User: One histidine stands out at this target's binding site, because most of the charged residues around it are acidic. The target is a DsrE/DsrF-like family protein from Halobacteria, and the binder is a 64-residue miniprotein. What does the starting binder bring to that site?
Target sequence: MTDAAILVLAGTESPADLGRVVNALQTTREFDEEGDDVELIFDGAGTQWVGKLEDEGHDYHALYDSVSHLVSACDYCVSAYDVDDSVAESAAERVDEYEGHPSVRSLVAEGAEVVTF
Starting binder sequence: SRPGRKLKRRIYRKLDPSEQKDFRELLRLERRIANPKAKKKASGKDKKKAKKLRKKLAKKLASQ

Folding the sequences together gives this model.
Amino acid sequence: MTDAAILVLAGTESPADLGRVVNALQTTREFDEEGDDVELIFDGAGTQWVGKLEDEGHDYHALYDSVSHLVSACDYCVSAYDVDDSVAESAAERVDEYEGHPSVRSLVAEGAEVVTF
Amino acid sequence: SRPGRKLKRRIYRKLDPSEQKDFRELLRLERRIANPKAKKKASGKDKKKAKKLRKKLAKKLASQ
């Protein structure tokens, strides 16, 4: 049923990381505009992006907001990266499908294309 | 849950752009209300706004 899962693992430390996240947002929007069932998942260090992109002053806020209804974040990782408050104020759903994390295995088993950034 | 997220996507696609903006705002309010770990607790105004948006969106969906 899920056609694609866009998994953001990129941290926030380098300019290349921003490029990866922007590409992930663009890819998510393309799937969504085609009517595909797509999920956008912020995992690991990538959970730090949710709060940054929720800031209306961020250059890519509008792009993020256009897909924010598709966003989930790893529950364990939100705690591990201390971004609980920013995620709590966001559109993102915290997910704990397997030991605190999203279940990538279940997405693969259901036939989703899992694409990592 | 994944079934819940899939239902959310189907609902979202039935909404016009203005209603989609309302839906995204409702998601943010509900996350704030539901999260006991939030530094910024949901206010009574937040809860009242969430109730108003839920009612508005439910009415639009029932008319389809």

Model: The histidine is target His69, and the binder meets it with Tyr12 on helix 1 and Leu27 on helix 2. Around it, binder arginines pair with target acids: Arg2, Arg5, Arg9 and Arg13 on helix 1, Arg24, Arg28 and Arg31 on helix 2. The loop after helix 2 lies near target Asp85 and Ala88. All structures and outcomes here are computed, not measured. At each step, the incumbent is the best design so far.

User: What happens to binding of the target when the binder carries Arg2Phe + Arg31Trp + Lys40Asn?

Model: Binding probably deteriorates, and by a wide margin. In the incumbent, Arg2 forms salt bridges with target Glu39 and Glu97, and Arg31 with Glu93, while Lys40 only grazes Glu89. The model finds no reliable placement for the new side chains. Lost positive charge opposite acids is a likely reason, but the three substitutions can't be separated.

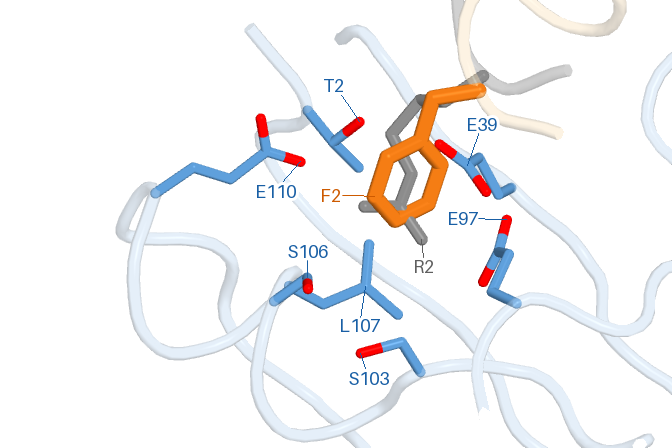
Arg2Phe, old side chain gray and new one orange, beside target Glu39, Glu97 and Leu107 in blue. Each close-up shows one of several predicted models, with close polar atoms joined by dashes; the description keeps to bonds found in a majority of the models.

User: Hey, Arg5Lys + Arg28Tyr + Arg32Ser: good idea or bad idea for binding?

Model: Bad idea; predicted binding drops sharply. Arg5 pairs with target Glu39, Glu93 and Glu97, and Arg28 with Glu54 and Asp65. Arg32 meets Ala88 backbone to backbone, a bond that doesn't depend directly on its side chain. Lys5 keeps its charge but Tyr28 does not, which may be what hurts. The new contacts are unresolved.

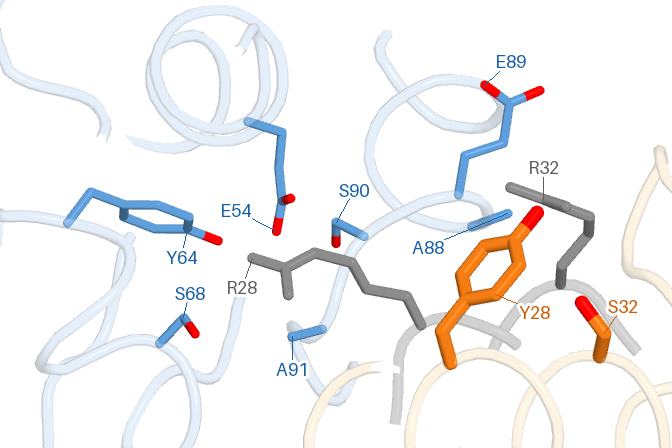
Arg28Tyr and Arg32Ser near target Glu54, Ala88 and Ser90.

User: Is the Arg10Tyr + Leu27Phe + Arg28Met variant a stronger binder?

Model: No, it is predicted to be a much weaker one. Arg10 has no steady partner on the target, Leu27 rests against His69 and Ala91, and Arg28 holds Glu54 and Asp65. Met28 can't form those salt bridges, a plausible cause, though the substitutions arrive together and the model leaves their new positions uncertain.

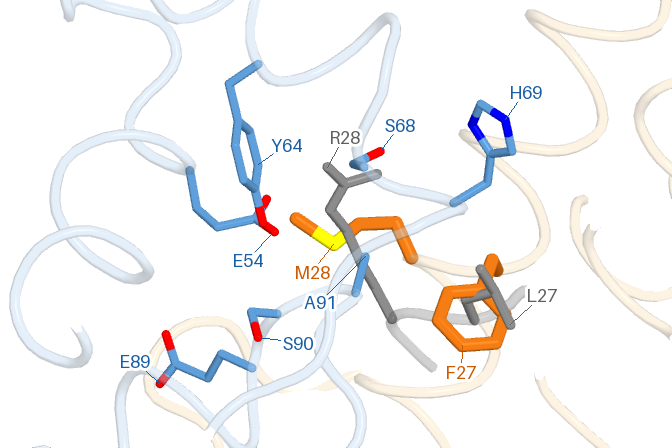
Leu27Phe and Arg28Met near target His69, Ala91 and Glu54.

User: What happens to binding of the target when the binder carries Arg5Ile?

Model: Binding probably deteriorates, plainly rather than drastically. This substitution stands alone, so the predicted loss belongs to it. Arg5 pairs with three target glutamates, Glu39, Glu93 and Glu97. Isoleucine has no charge to offer them, which probably explains the drop.

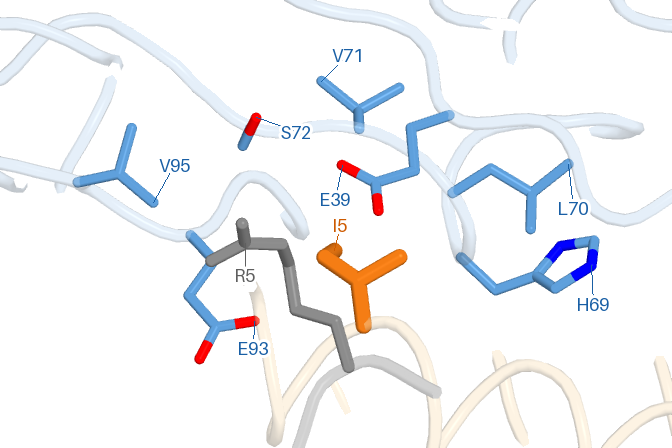
Arg5Ile near target Glu39, Glu93 and Leu70.

User: Hey, Lys6Val + Arg31Ile + Lys40Asn: good idea or bad idea for binding?

Model: Good idea; predicted affinity rises, and this variant becomes the incumbent. Val6 gives up the salt bridge with target Glu110 and is left with only slight contact at Met1 and Thr2. Ile31 loses Arg31's pairing with Glu93 but lies against Ala88, Ala91 and Ala92, and Asn40 hydrogen-bonds to Glu89. Elsewhere, Arg10 gains a salt bridge with Asp37, while Tyr12 loses its hydrogen bond to His69. A nonpolar side chain probably suits the alanines, but the gain can't be divided among the three.

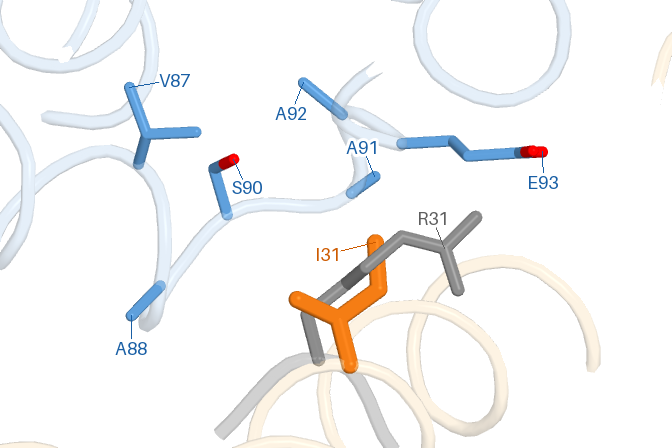
Arg31Ile beside target Ala88, Ala91 and Ala92.

User: Is the Arg24Leu + Arg28Glu variant a stronger binder?

Model: No, it is predicted to be far weaker. Both positions are on helix 2, where Arg24 pairs with target Asp65, and Arg28 with Asp65 and Glu54. Glu28 puts a negative charge where the target is already negative, so repulsion is a likely cause. Leu24 also loses a charge, and the two effects remain tangled.

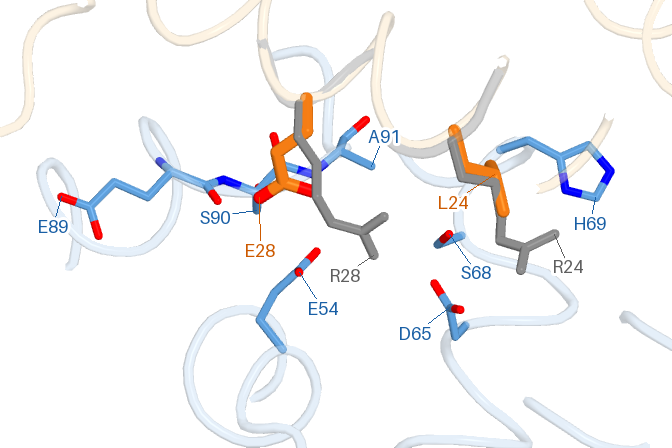
Arg24Leu and Arg28Glu, laid onto the earlier design's pose, near target Glu54 and Asp65.

User: What happens to binding of the target when the binder carries Ser1Lys + Arg5Gln + Tyr12Thr?

Model: Binding probably deteriorates, and heavily. Ser1 bonds to target Glu93 through its backbone, Arg5 pairs with Glu39, Glu93 and Glu97, and Tyr12 lies against His69. Gln5 is polar but uncharged, so losing those salt bridges is a reasonable suspect, as with Ile5. The shares of Lys1 and Thr12 are unknown.

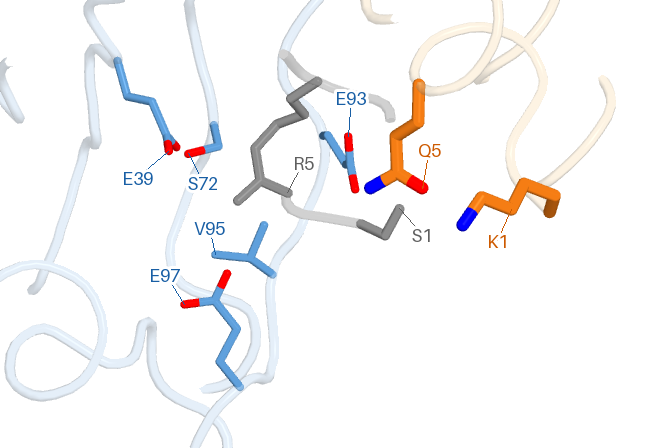
Ser1Lys and Arg5Gln, laid onto the earlier design's pose, near target Glu39, Glu93 and Glu97.

User: Hey, Arg9Lys + Leu27Met + Arg28Gln: good idea or bad idea for binding?

Model: Bad idea; predicted binding falls a long way. Arg9 touches target Asp37, Val38 and Leu70, and its side chain bonds to Val38's backbone. Leu27 covers His69, and Arg28 pairs with Glu54 and Asp65. Lys9 keeps its charge and Met27 stays nonpolar, so the charge lost at Gln28 may matter most, but nothing here isolates it.

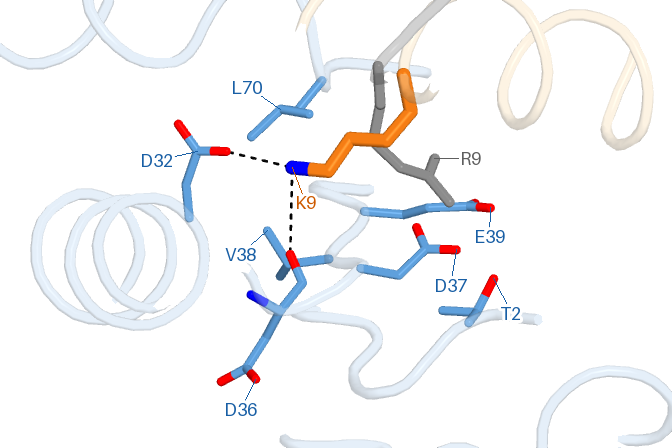
Arg9Lys near target Asp37, Val38 and Leu70.

User: Is the Arg2Lys + Arg10Lys variant a stronger binder?

Model: No, it is predicted to bind about as well, so the incumbent stays. Lys2 leaves target Glu39, Glu97, Ser106 and Leu107, and instead hydrogen-bonds to Thr2 and forms a salt bridge with Glu110. Lys10 loses Arg10's pairing with Asp37. Perhaps the level result reflects the charge kept at position 2, which finds another acid.

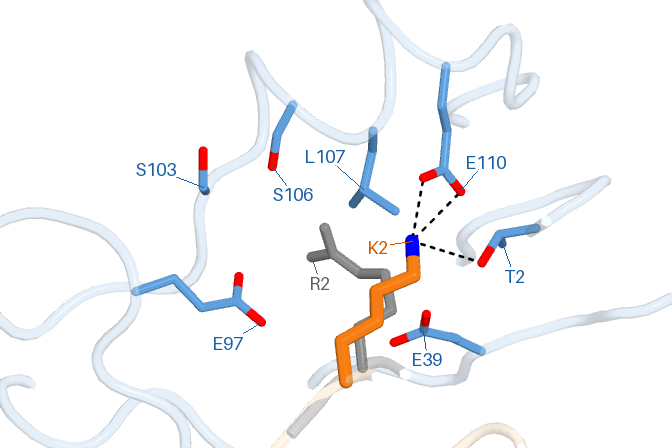
Arg2Lys near target Thr2, Glu97 and Glu110.

User: What happens to binding of the target when the binder carries Tyr12Phe + Arg13Thr + Arg32Leu?

Model: Binding probably deteriorates by a large amount. Arg13, on helix 1, pairs with target Asp32 and Asp37, and its side chain bonds to Asp36's backbone. Thr13 has no charge for those aspartates, a likely weakness. Phe12 keeps an aromatic ring for His69, and Arg32 makes only slight contact with Ala88 and Glu89, but neither change can be cleared.

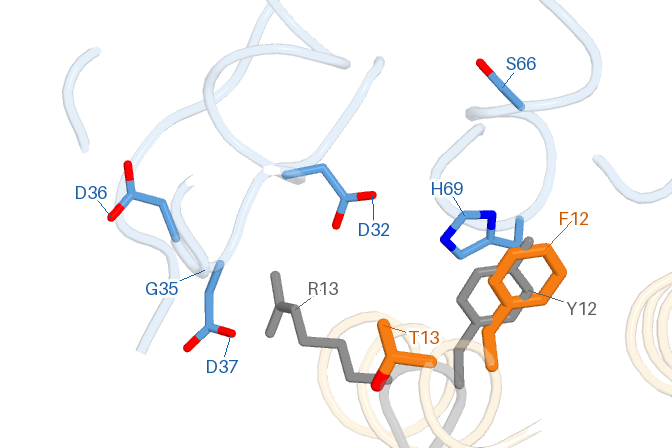
Tyr12Phe and Arg13Thr near target His69, Asp32 and Asp37.

User: Hey, Lys8Val + Leu27Phe + Arg28Ala: good idea or bad idea for binding?

Model: Bad idea; the model expects much weaker binding. Lys8 pairs with target Glu93, Arg28 with Glu54 and Asp65, and Leu27 rests on His69. Val8 and Ala28 together remove two positive charges that face acids, the likeliest reason. What Phe27 does is unclear, since its placement is unresolved.

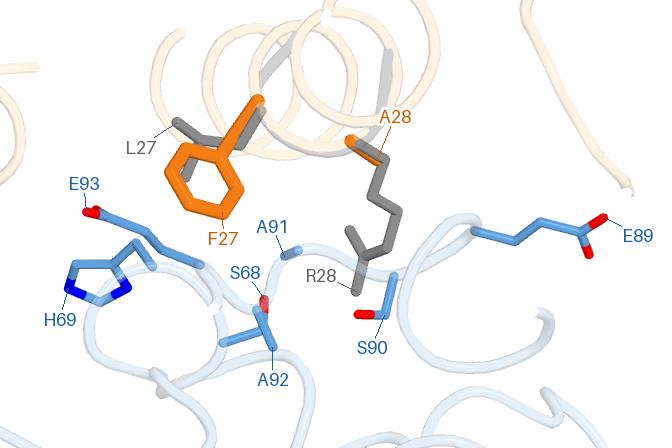
Leu27Phe and Arg28Ala, laid onto the earlier design's pose, near target His69, Ser90 and Ala91.

User: Is the Val6Ile + Arg28Lys + Lys39Tyr variant a stronger binder?

Model: No, it is predicted to be a far weaker binder. Val6 hardly meets the target, Arg28 pairs with Glu54 and Asp65, and Lys39, in the loop, touches Asp85. Ile6 resembles valine and Lys28 keeps its charge, so the contacts don't account for so large a drop. Tyr39 gives up a charge near Asp85, but its share is unknown.

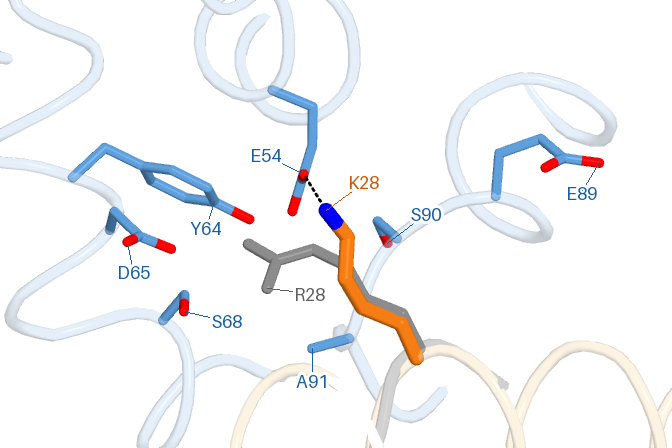
Arg28Lys near target Glu54, Asp65 and Ser90.

User: What happens to binding of the target when the binder carries Lys8Glu + Tyr12Phe + Leu27Ile?

Model: Binding probably deteriorates, again severely. Glu8 replaces the lysine that pairs with target Glu93, so two negative charges would now face each other, and repulsion is a fair guess. Tyr12 and Leu27 both rest on His69. Phe12 and Ile27 are milder changes, yet either could contribute.

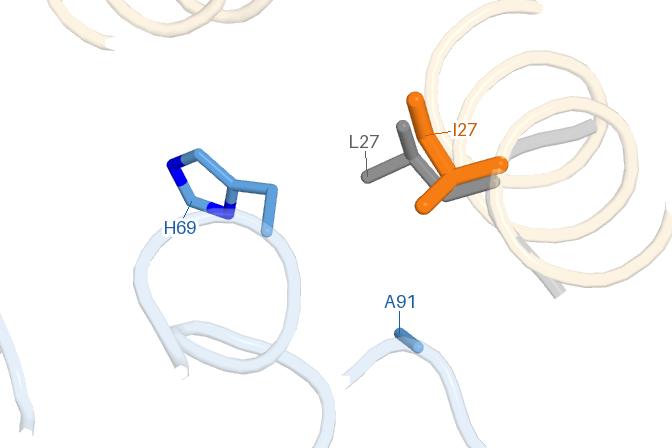
Leu27Ile near target His69 and Ala91.

User: Hey, Arg32Lys + Lys37Thr: good idea or bad idea for binding?

Model: Good idea; predicted affinity rises, and the variant becomes the incumbent. Lys32 has a backbone-to-backbone hydrogen bond with target Ala88, where Arg32 had only slight contact. Thr37, in the loop, hydrogen-bonds to Asp85, while Lys37 had no steady partner. Ile31 also gains contact with Ser90 and Glu93. In exchange, Lys8 loses Glu93 and Lys39 loses Asp85. The new hydrogen bonds probably help, in unknown proportion.

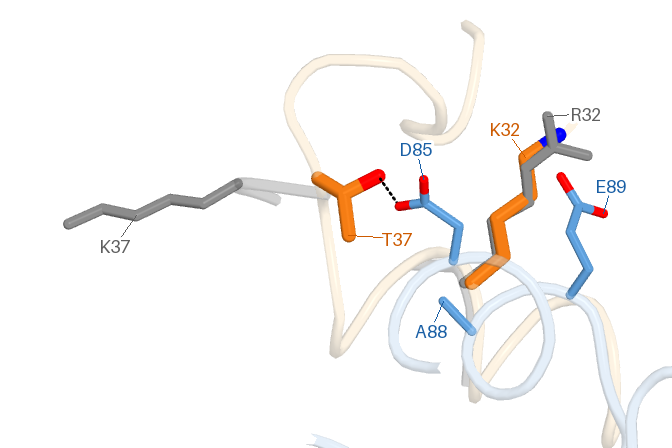
Arg32Lys and Lys37Thr near target Asp85, Ala88 and Glu89.

User: Is the Asn40Ile variant a stronger binder?

Model: Yes, it is predicted to be stronger, and it becomes the incumbent. As a lone substitution, it earns the credit. Asn40 hydrogen-bonds to target Glu89 and to Asp85's backbone; Ile40 drops both bonds and lies against Asp85, Ala88 and Glu89. Lys39 also touches Asp85 again. Nonpolar contact with Ala88 may outweigh the lost hydrogen bonds.

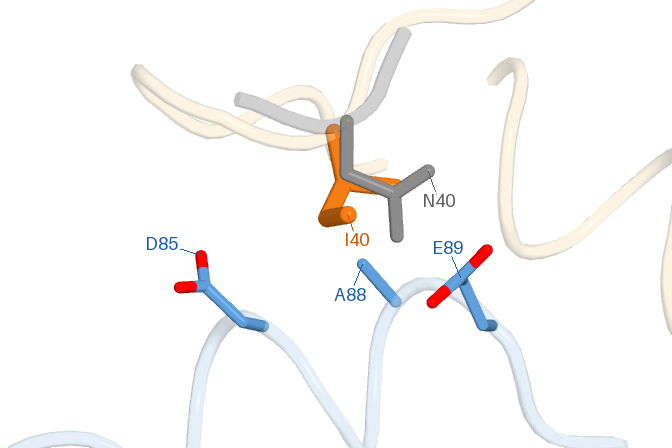
Asn40Ile near target Asp85, Ala88 and Glu89.

User: What happens to binding of the target when the binder carries Leu27Tyr + Ile40Tyr?

Model: Binding probably deteriorates, by a wide margin. Leu27 sits on target His69, and Ile40 on Asp85, Ala88 and Glu89. Tyr40 is bulkier and more polar than isoleucine, so it may fit poorly there, but Tyr27 could equally be at fault. The incumbent stays.

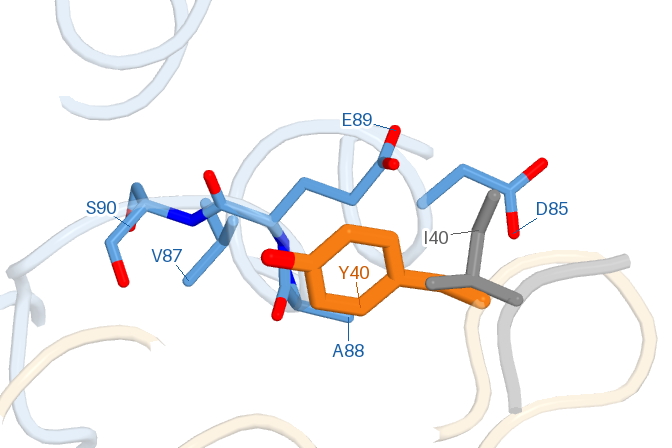
Ile40Tyr, laid onto the earlier design's pose, near target Asp85, Ala88 and Glu89.

User: Which design is the overall best, then?

Model: The one from the Asn40Ile step. Relative to the start it carries Lys6Val + Arg31Ile + Arg32Lys + Lys37Thr + Lys40Ile, and it is predicted to bind far better.
Final binder sequence: SRPGRVLKRRIYRKLDPSEQKDFRELLRLEIKIANPTAKIKASGKDKKKAKKLRKKLAKKLASQ

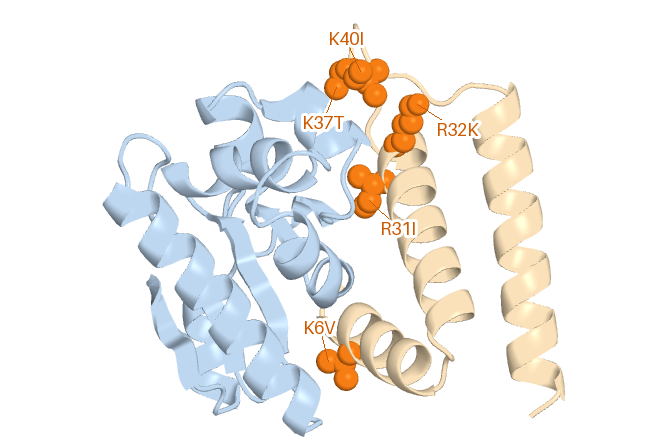
The whole final complex, target pale blue and binder pale orange, with the side chains that differ from the start as orange spheres.

User: What does this target want from a binder?

Model: Above all, the predictions favor positive charge facing its acids. Arg5 is the clearest case, because Ile5 alone weakens predicted binding. Arg9, Arg13, Arg24 and Arg28 also look worth keeping, though their replacements were only tried in company. At position 28 even lysine sits in a failing combination, so charge may not be the whole story. Position 2 seems more tolerant: Lys2, paired with Lys10, holds level. Acidic side chains at positions 8 and 28 are best avoided, with the same caution about combinations.

For His69, the predictions favor keeping Tyr12 and Leu27. Every variant that changes either one fares far worse, but none changes it alone.

Near Ala88 and its neighbors, they favor compact nonpolar side chains. Ile40 has the firmest support, as it was tested alone; Ile31 gained in company. The bulkier Trp31 and Tyr40 both appear in failing combinations. Beside them, Thr37 offers Asp85 a hydrogen bond and Lys32 meets Ala88 through its backbone, a pair whose benefits remain unseparated.